The surface this binder covered was a patch of diadenosine hexaphosphate hydrolase from Bacillales, where a loop near the amino terminus lay beside several strands and their connecting loops. The binder was a nanobody of 117 residues. Every structure and outcome here was computed, and none was tested at the bench.

The target sequence was: MPLTVWKGAAAVVVEEGRMLMIKSKETNAWSIPSGGLEESETPEQACIREVWEETGYKVAIHEELPVKRTQIGDYDVTTHYFLCEKIAGFISYQDPDAEVEEIGWKTAEEISGLVHNYPEDVEMLVSLVQKSVGEEV

The starting nanobody was: EVQLVESGGGLVQPGRSLTLSCAASGSISNFYIDGWYRQAPGKQRELVAAIGSGHTDYADSVKGRFTISRDNAKNSIYLQMNSLRPEDTALYYCARIYVKYSEKLYWGQGTQVTVSS

This is the structural model for those sequences.
């Protein structure tokens, strides 16, 4: 019987047809900023915190996206996705786990060509970055 | 790399309490989900309690009697078992899964709990 003990948040940060992505040292593969909720933290708070910790950027959330639910081992894992805009900051990672190899802004074409930690996300990520063309800086 | 060592098992009378401990080695991460499993003779292994990022959950058979906790500073996981029953008799395993990227699963060796009526 799966138990529900892990909830996370992930940030789809877009700007001028590019999306903020992180390359993991462990896997040499790319994903968007993400992490688990802390005690008493809302998914929105976790989203903003994880972007700050992993990249040094401050973001504002524009929209809640569909929640991803997966099963990992005997656990149900829930991840809240948010469409975000960068509002401040420079690349300057806090990286408490020393897991980040590279941070980059990726176009739709680049996203399609990367090696992804979560290949199931690729279609959504490409769609979202394409929609960001001409919306804001 | 991650090693898990359980302790605290033993023989107890019904209605009594027991605390299991699991010492983990290796890195601390908020991407770990830690769980206590048990396996009684002739039965399938079952997950009874789990703790993740800020959340706990329990199998119906132990709700209200068992409490999982975790001390990240000591890299240790605990199971407080109250109001023990003979059907709680089992080999209890601590398990850890890393839910980011690679989904690595780690198991302890088990500690025996026997509740004798």
């Amino acid at each position: 019987m799966p138990l529900t003990v892990w909830k996370g948040a992930a940030a789809v940060v877009v700007e001028e047809g590019r999306m903020l992505m992180i390359k993991s040292k462990e896997t040499n593969a790319w994903s968007i900023p993400s992490g688990g909720l802390e005690e008493s933290e809302t998914p929105e708070q976790a989203c903003i915190r994880e972007v700050w910790e992993e990249t040094g950027y401050k973001v504002a959330i524009h929209e809640e996206l569909p929640v991803k639910r997966t099963q990992i081992g005997d656990y149900d894992v829930t991840t809240h996705y948010f469409l975000c805009e960068k509002i401040a900051g420079f690349i300057s990672y806090q990286d408490p786990d020393a897991e980040v190899e590279e941070i980059g802004w990726k176009t739709a074409e680049e996203i399609s060509g990367l090696v992804h930690n979560y290949p199931e996300d690729v279609e959504m990520l490409v769609s979202l970055v394409q929609k960001s063309v001409g919306e804001e800086v | 790399e991650v090693q898990l060592v359980e302790s605290g098992g033993g023989l107890v009378q019904p209605g009594r309490s027991l605390t299991l401990s699991c010492a983990a080695s290796g890195s601390i991460s908020n991407f770990y989900i830690d769980g206590w499993y048990r396996q009684a003779p002739g039965k399938q292994r079952e997950l009874v309690a789990a703790i993740g990022s800020g959340h706990t959950d329990y199998a119906d058979s132990v709700k209200g009697r068992f409490t999982i906790s975790r001390d990240n500073a000591k890299n240790s996981i605990y199971l407080q078992m109250n109001s023990l029953r003979p059907e709680d008799t089992a080999l209890y395993y601590c398990a850890r899964i890393y839910v980011k990227y690679s989904e690595k699963l780690y198991w302890g060796q088990g500690t025996q709990v026997t509740v004798s009526s």

Numbering ran sequentially along each chain, with no antibody scheme. Each trial edited the running best, initially the starting design.

Trial 1 was Y58K, in CDR2, where the tyrosine only grazed the target's Leu3. The edit left predicted affinity about as it was. The lysine grazed the same residue, so the position was probably too peripheral to matter much.

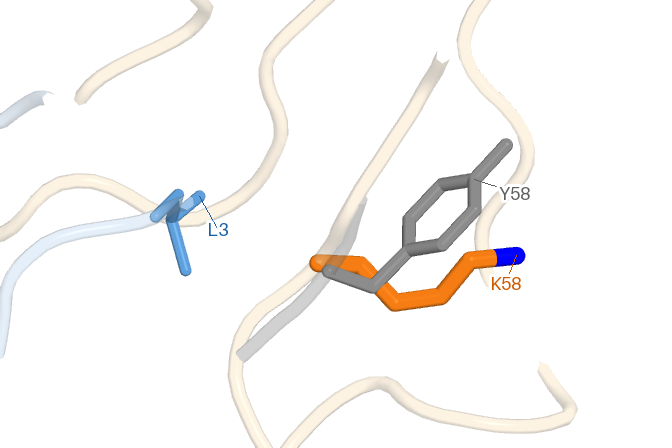
Y58K beside target Leu3, with the old side chain gray, the new one orange and the target blue. Dashes in these pictures mark polar contacts in a single prediction; the text goes by what most predictions agree on, which may be fewer bonds.

Trial 2, Y101W, enlarged a CDR3 ring that rested against the target's Asn117. In the model, this appeared to leave the nanobody worse at binding. Tryptophan kept that contact, so the contacts did not explain the loss.

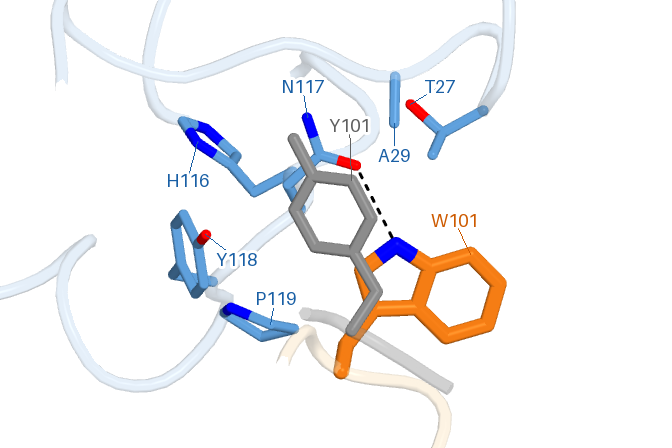
Y101W near target Asn117 and Tyr118, with the old binder laid onto the new pose.

Trial 3 was S53K. This CDR2 serine made a backbone hydrogen bond with the target's Val5 and lay against its Trp6 and Gly36. The variant was predicted to be a comparable hit to the running best. Lysine formed a salt bridge with target Glu50, but lost the backbone bond and approached the positive target Arg49, effects that may have cancelled.

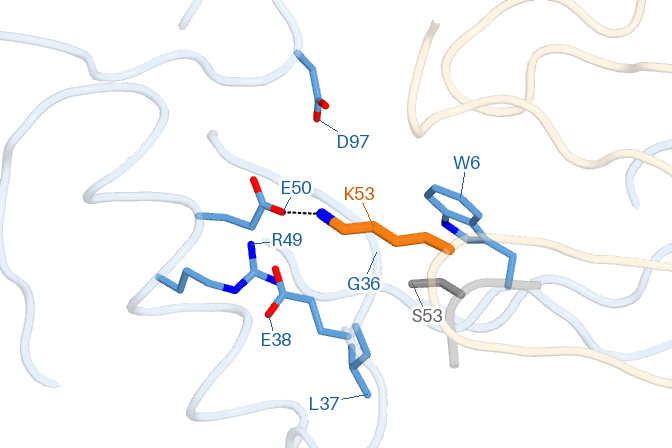
S53K among target Trp6, Gly36, Glu38, Arg49 and Glu50.

Trial 4, I28W, replaced a CDR1 isoleucine that just brushed target Asp97. Predicted affinity hardly moved. The tryptophan found no lasting partner, which suggested that its extra surface went unused.

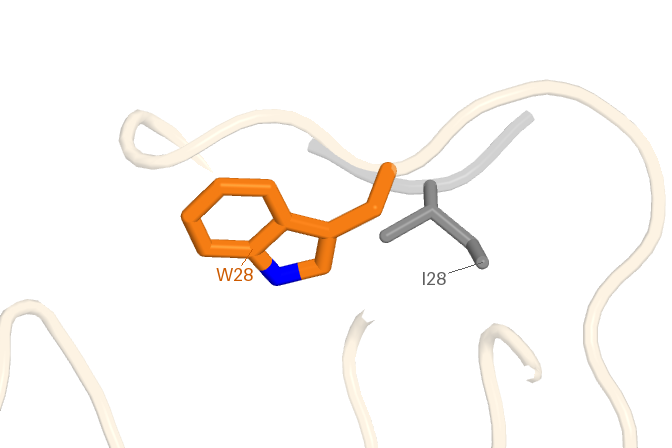
I28W, with no target residue close enough to be drawn.

Trial 5 was I33R + A50W. Both old residues, in CDR1 and CDR2 respectively, lay against target Val5 and Tyr75, and the isoleucine also met target Trp6. The modelled binder appeared far worse at binding, and no reliable pose emerged. A charge and a bulky ring may have overwhelmed this hydrophobic patch, though their effects could not be separated.

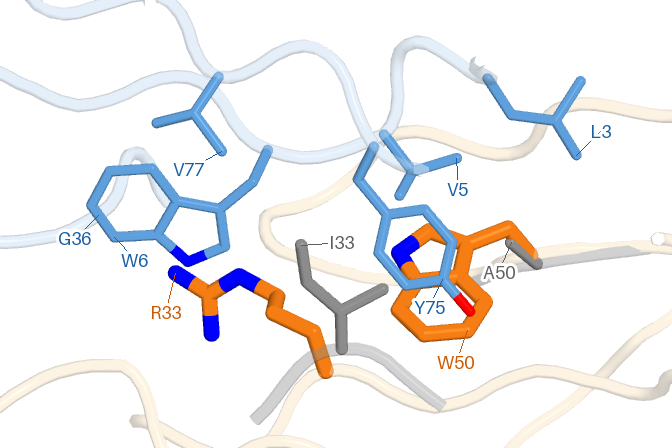
I33R + A50W laid onto the earlier design's pose, near target Val5, Trp6 and Tyr75.

Trial 6, still on the starting design, was H55G + E103P. The CDR2 histidine touched target Val5 and Lys7, and the CDR3 glutamate touched target Ile72. This was a stronger predicted hit, and both edits were carried forward. Gly55 bonded backbone to backbone with target Val5, while Pro103 stayed against Ile72. Glycine may have let the chains approach, and proline removed a charge from a hydrophobic contact; either could have helped.

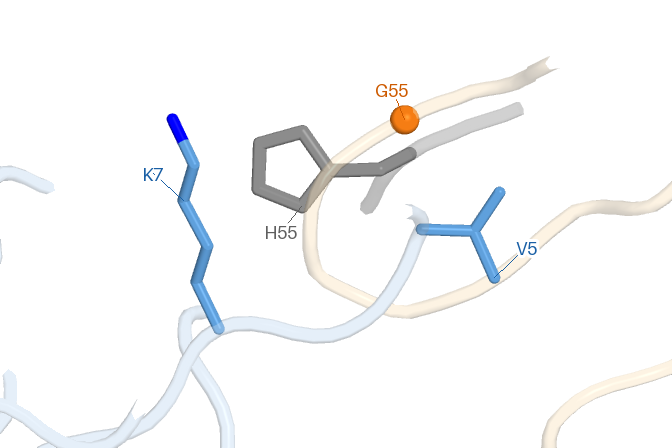
H55G beside target Val5 and Lys7.

Trial 7 was F31N + I97L. The CDR1 phenylalanine rested on target Trp6 and Gly35, and the CDR3 isoleucine on target Tyr75. The pair improved predicted affinity and joined the running best. Asn31 hydrogen-bonded to the backbone of target Gly36, and Leu97 reached target Ile72 as well as Tyr75. The binder's Asn30 and Lys100 also gained bonds to nearby target backbone. That stretch seemed to suit polar partners, although neither edit was tested alone.

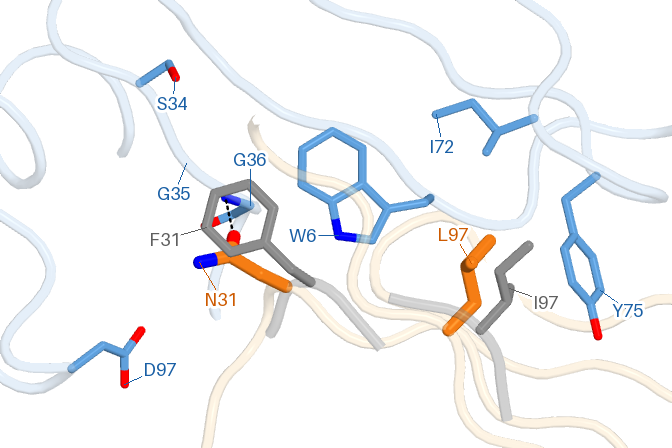
F31N + I97L with target Trp6, Gly35, Gly36, Ile72 and Tyr75.

Trial 8, I33E, returned to the isoleucine nestled among target Val5, Trp6 and Tyr75. In the model, binding became far worse. Glutamate lost Val5, the pose shifted, and the binder's Asn30 gave up its bonds to target Trp6 and Gly36. The likely cause was the cost of taking a charge out of water and into a hydrophobic cluster.

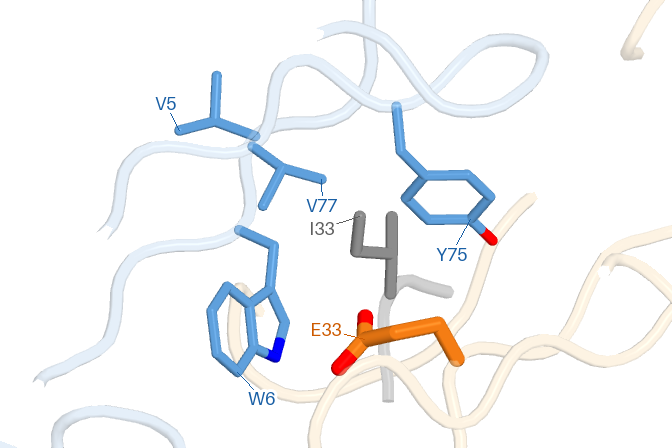
I33E among target Val5, Trp6, Tyr75 and Val77.

Trial 9, P103F, replaced the proline lying against target Ile72. The result was a stronger predicted hit and became the running best. Phenylalanine kept Ile72 and added target Tyr118, probably because its ring could span a gap that proline could not.

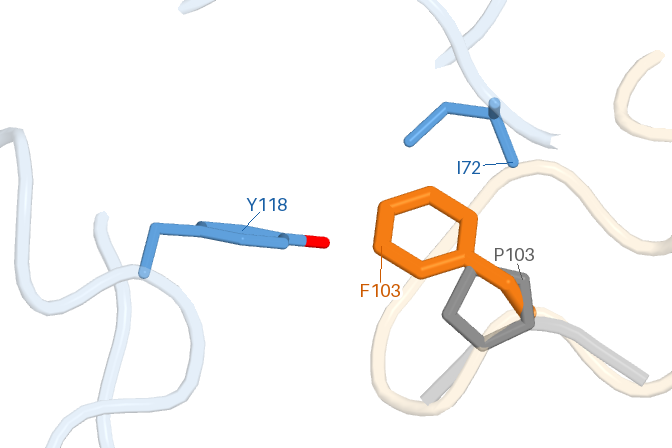
P103F with target Ile72 and Tyr118.

Trial 10 was G52D + Y98L. The CDR2 glycine skimmed target Val5, while the CDR3 tyrosine leaned on target Glu99 and hydrogen-bonded to it. Predicted affinity fell sharply. Asp52 pressed on target Trp6, and the binder's Ile33, Ala50 and Ser53 lost contacts with Val5. Leu98 no longer engaged Glu99. Crowding in CDR2 and the missing hydroxyl were both plausible causes.

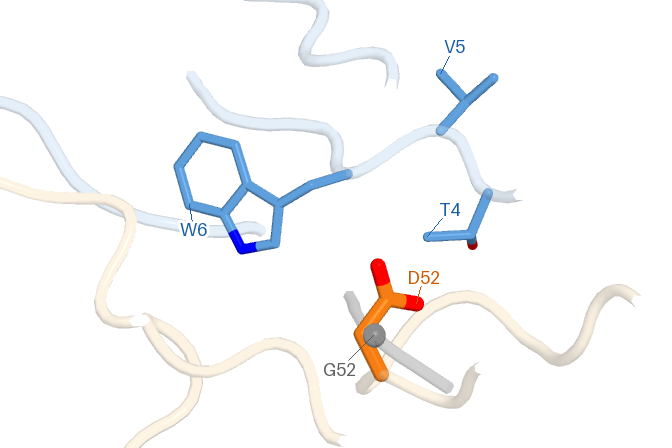
G52D beside target Thr4, Val5 and Trp6.

Trial 11, G54Y, changed a CDR2 glycine whose backbone bonded to that of target Val5. The modelled binder appeared no better or worse at binding, so glycine stayed. Tyrosine kept the bond and spread over target Val5, Trp6 and Lys7. There seemed to be room for a ring, but the added contact brought no evident benefit.

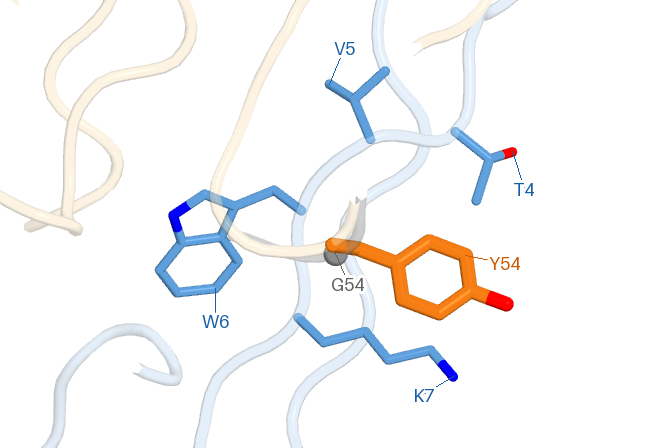
G54Y alongside target Val5, Trp6 and Lys7.

Trial 12 was S53D + D57E, both in CDR2. The serine bonded to the target backbone at Val5 and Lys7; the aspartate bonded to it at Thr4 and touched target Leu3. This was a far weaker predicted hit. The pose shifted, Asp53 had no stable contact, and Glu57 moved its bond to the Leu3 backbone. The new charge or the longer side chain may have put the loop out of register.

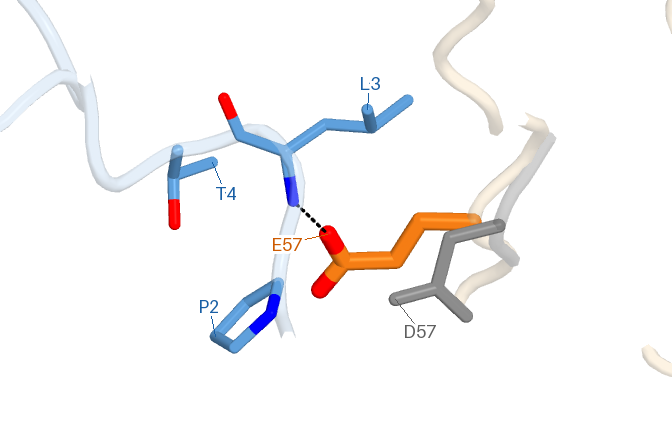
D57E near target Pro2, Leu3 and Thr4, with the old binder laid onto the new pose.

Trial 13 was T56S + Y58F, in CDR2, where the threonine lightly touched target Thr4 and Val5, and the tyrosine target Leu3. Predicted affinity stayed much the same, and neither edit was kept. Serine still brushed Val5 and phenylalanine Leu3, consistent with conservative changes at the rim.

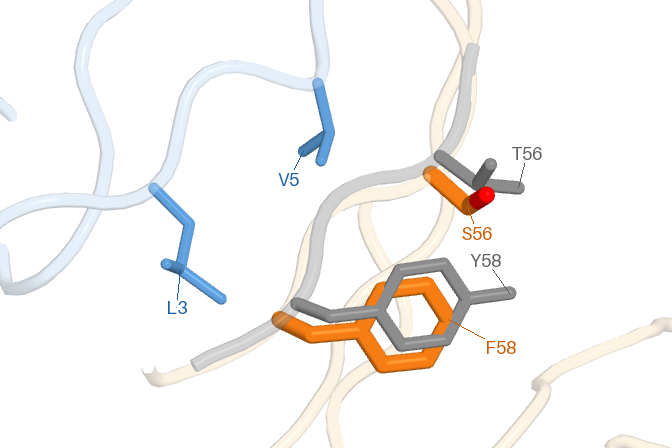
T56S + Y58F near target Leu3 and Val5.

Trial 14, D57Y, replaced the aspartate that met target Leu3 and the backbone of target Thr4. In the model, the nanobody bound less well. Tyrosine lost both interactions and merely grazed target Val5, while the binder's Leu47 came away from Leu3. A short polar side chain apparently fitted here better than a large ring.

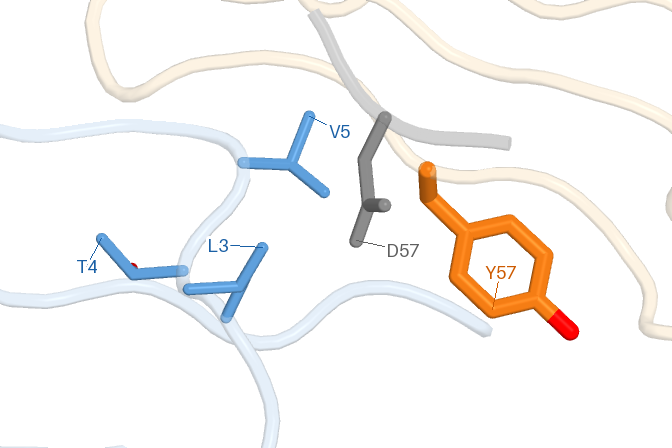
D57Y beside target Leu3, Thr4 and Val5.

Trial 15 was S53Y + S102Y. Besides its backbone bonds, Ser53 lay against target Trp6 and Gly36, while Ser102, in CDR3, hydrogen-bonded to target Glu26. The variant was predicted to be a far weaker hit. Tyr53 turned to target Leu37 and Glu38, and Tyr102 made broad contact, including a bond to target Glu99, which the binder's Tyr98 lost. The rings may have gained contacts by displacing better ones, though neither could be blamed alone.

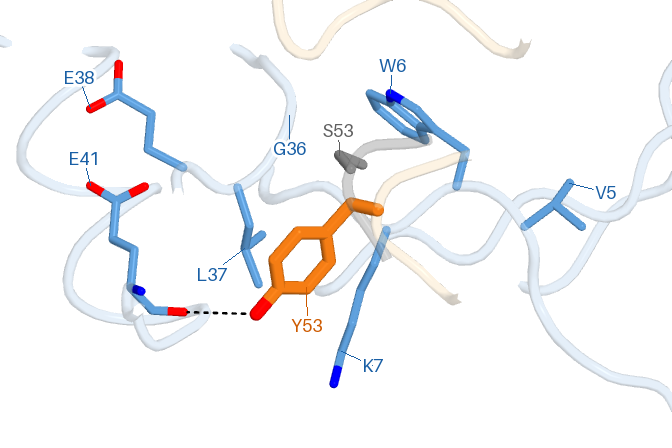
S53Y among target Val5, Trp6, Gly36, Leu37 and Glu38.

Trial 16, V99H, changed a CDR3 valine seated against target Trp6 and Val77. The edit weakened predicted affinity. Histidine kept both and added target Ile72, but the binder's Lys100 lost its bond to target Ser34, and its Tyr101 left target Ser24 and Glu26. The larger, more polar ring probably nudged the loop aside.

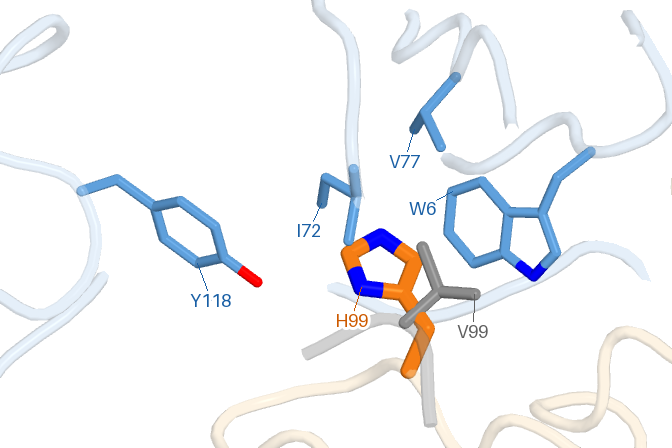
V99H with target Trp6, Ile72, Val77 and Tyr118.

Trial 17 was G52L + K100R. The glycine skimmed target Val5; the CDR3 lysine bonded to the backbone of target Ser34 and formed salt bridges with target Glu54 and Glu99. Modelled binding was far worse. Arginine paired with target Glu50, Glu54, Asp95 and Asp97, but Leu52 pressed on target Thr4 and Trp6, and the same Val5 contacts vanished as in trial 10. That repetition pointed to crowding at position 52, without isolating it.

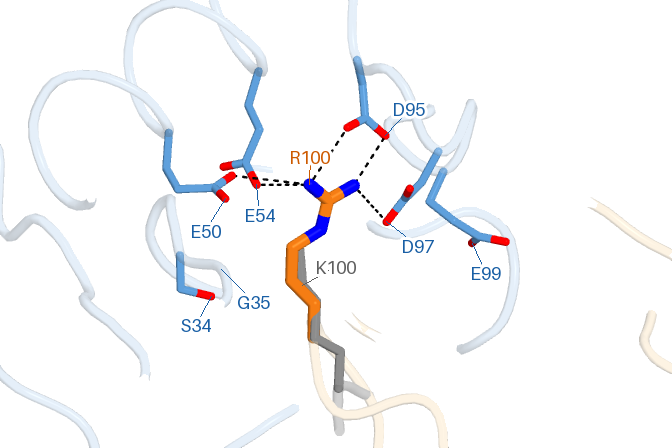
K100R among target Ser34, Glu50, Glu54, Asp95, Asp97 and Glu99.

Trial 18 was N30L + G35T, in CDR1. The asparagine bonded to the backbone of target Gly36 and touched target Glu38, while the glycine scarcely reached target Tyr75. This was a far weaker predicted hit than the running best. Leucine kept Glu38 but lost the bond. Threonine bonded to Tyr75, while the binder's Tyr37 no longer rested against target Asp74. Either the lost bond or the added bulk could have been responsible.

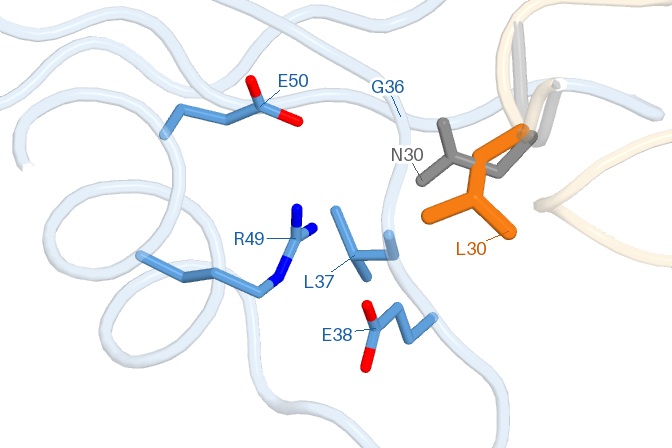
N30L near target Gly36, Leu37 and Glu38.

The best design overall was therefore that of trial 9, carrying F31N + H55G + I97L + E103F relative to the start. It was predicted to bind far better than the starting design, with a confidently modelled interface.

Its sequence was: EVQLVESGGGLVQPGRSLTLSCAASGSISNNYIDGWYRQAPGKQRELVAAIGSGGTDYADSVKGRFTISRDNAKNSIYLQMNSLRPEDTALYYCARLYVKYSFKLYWGQGTQVTVSS

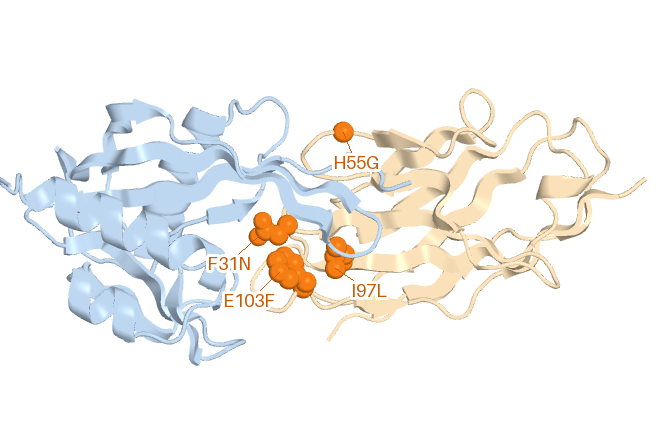
The final complex, with the target pale blue, the binder pale orange and the side chains that differ from the start as orange spheres.

So what did this target want? The predictions favored compact hydrophobic side chains at binder positions 33, 50, 97 and 99, covering target Val5, Trp6, Tyr75 and Val77, and an aromatic ring at 103 to span target Ile72 and Tyr118. Along the target's amino-terminal loop, they favored a close-fitting CDR2, with glycines at 52 and 55, backbone bonding around 53 and 54, and aspartate at 57. Around that core, the preferred design offered asparagines at 30 and 31 to the backbone of target Gly36, lysine at 100 to the target's acidic patch, and tyrosine at 101 to target Asn117.

The predictions argued against charge at 33, against larger rings at 57, 99 and 101, and, less certainly, against a side chain at 52. Edits at 28, 54, 56 and 58 made little difference. Above all, extra contacts did not reliably improve predicted binding, especially when they displaced interactions already in place.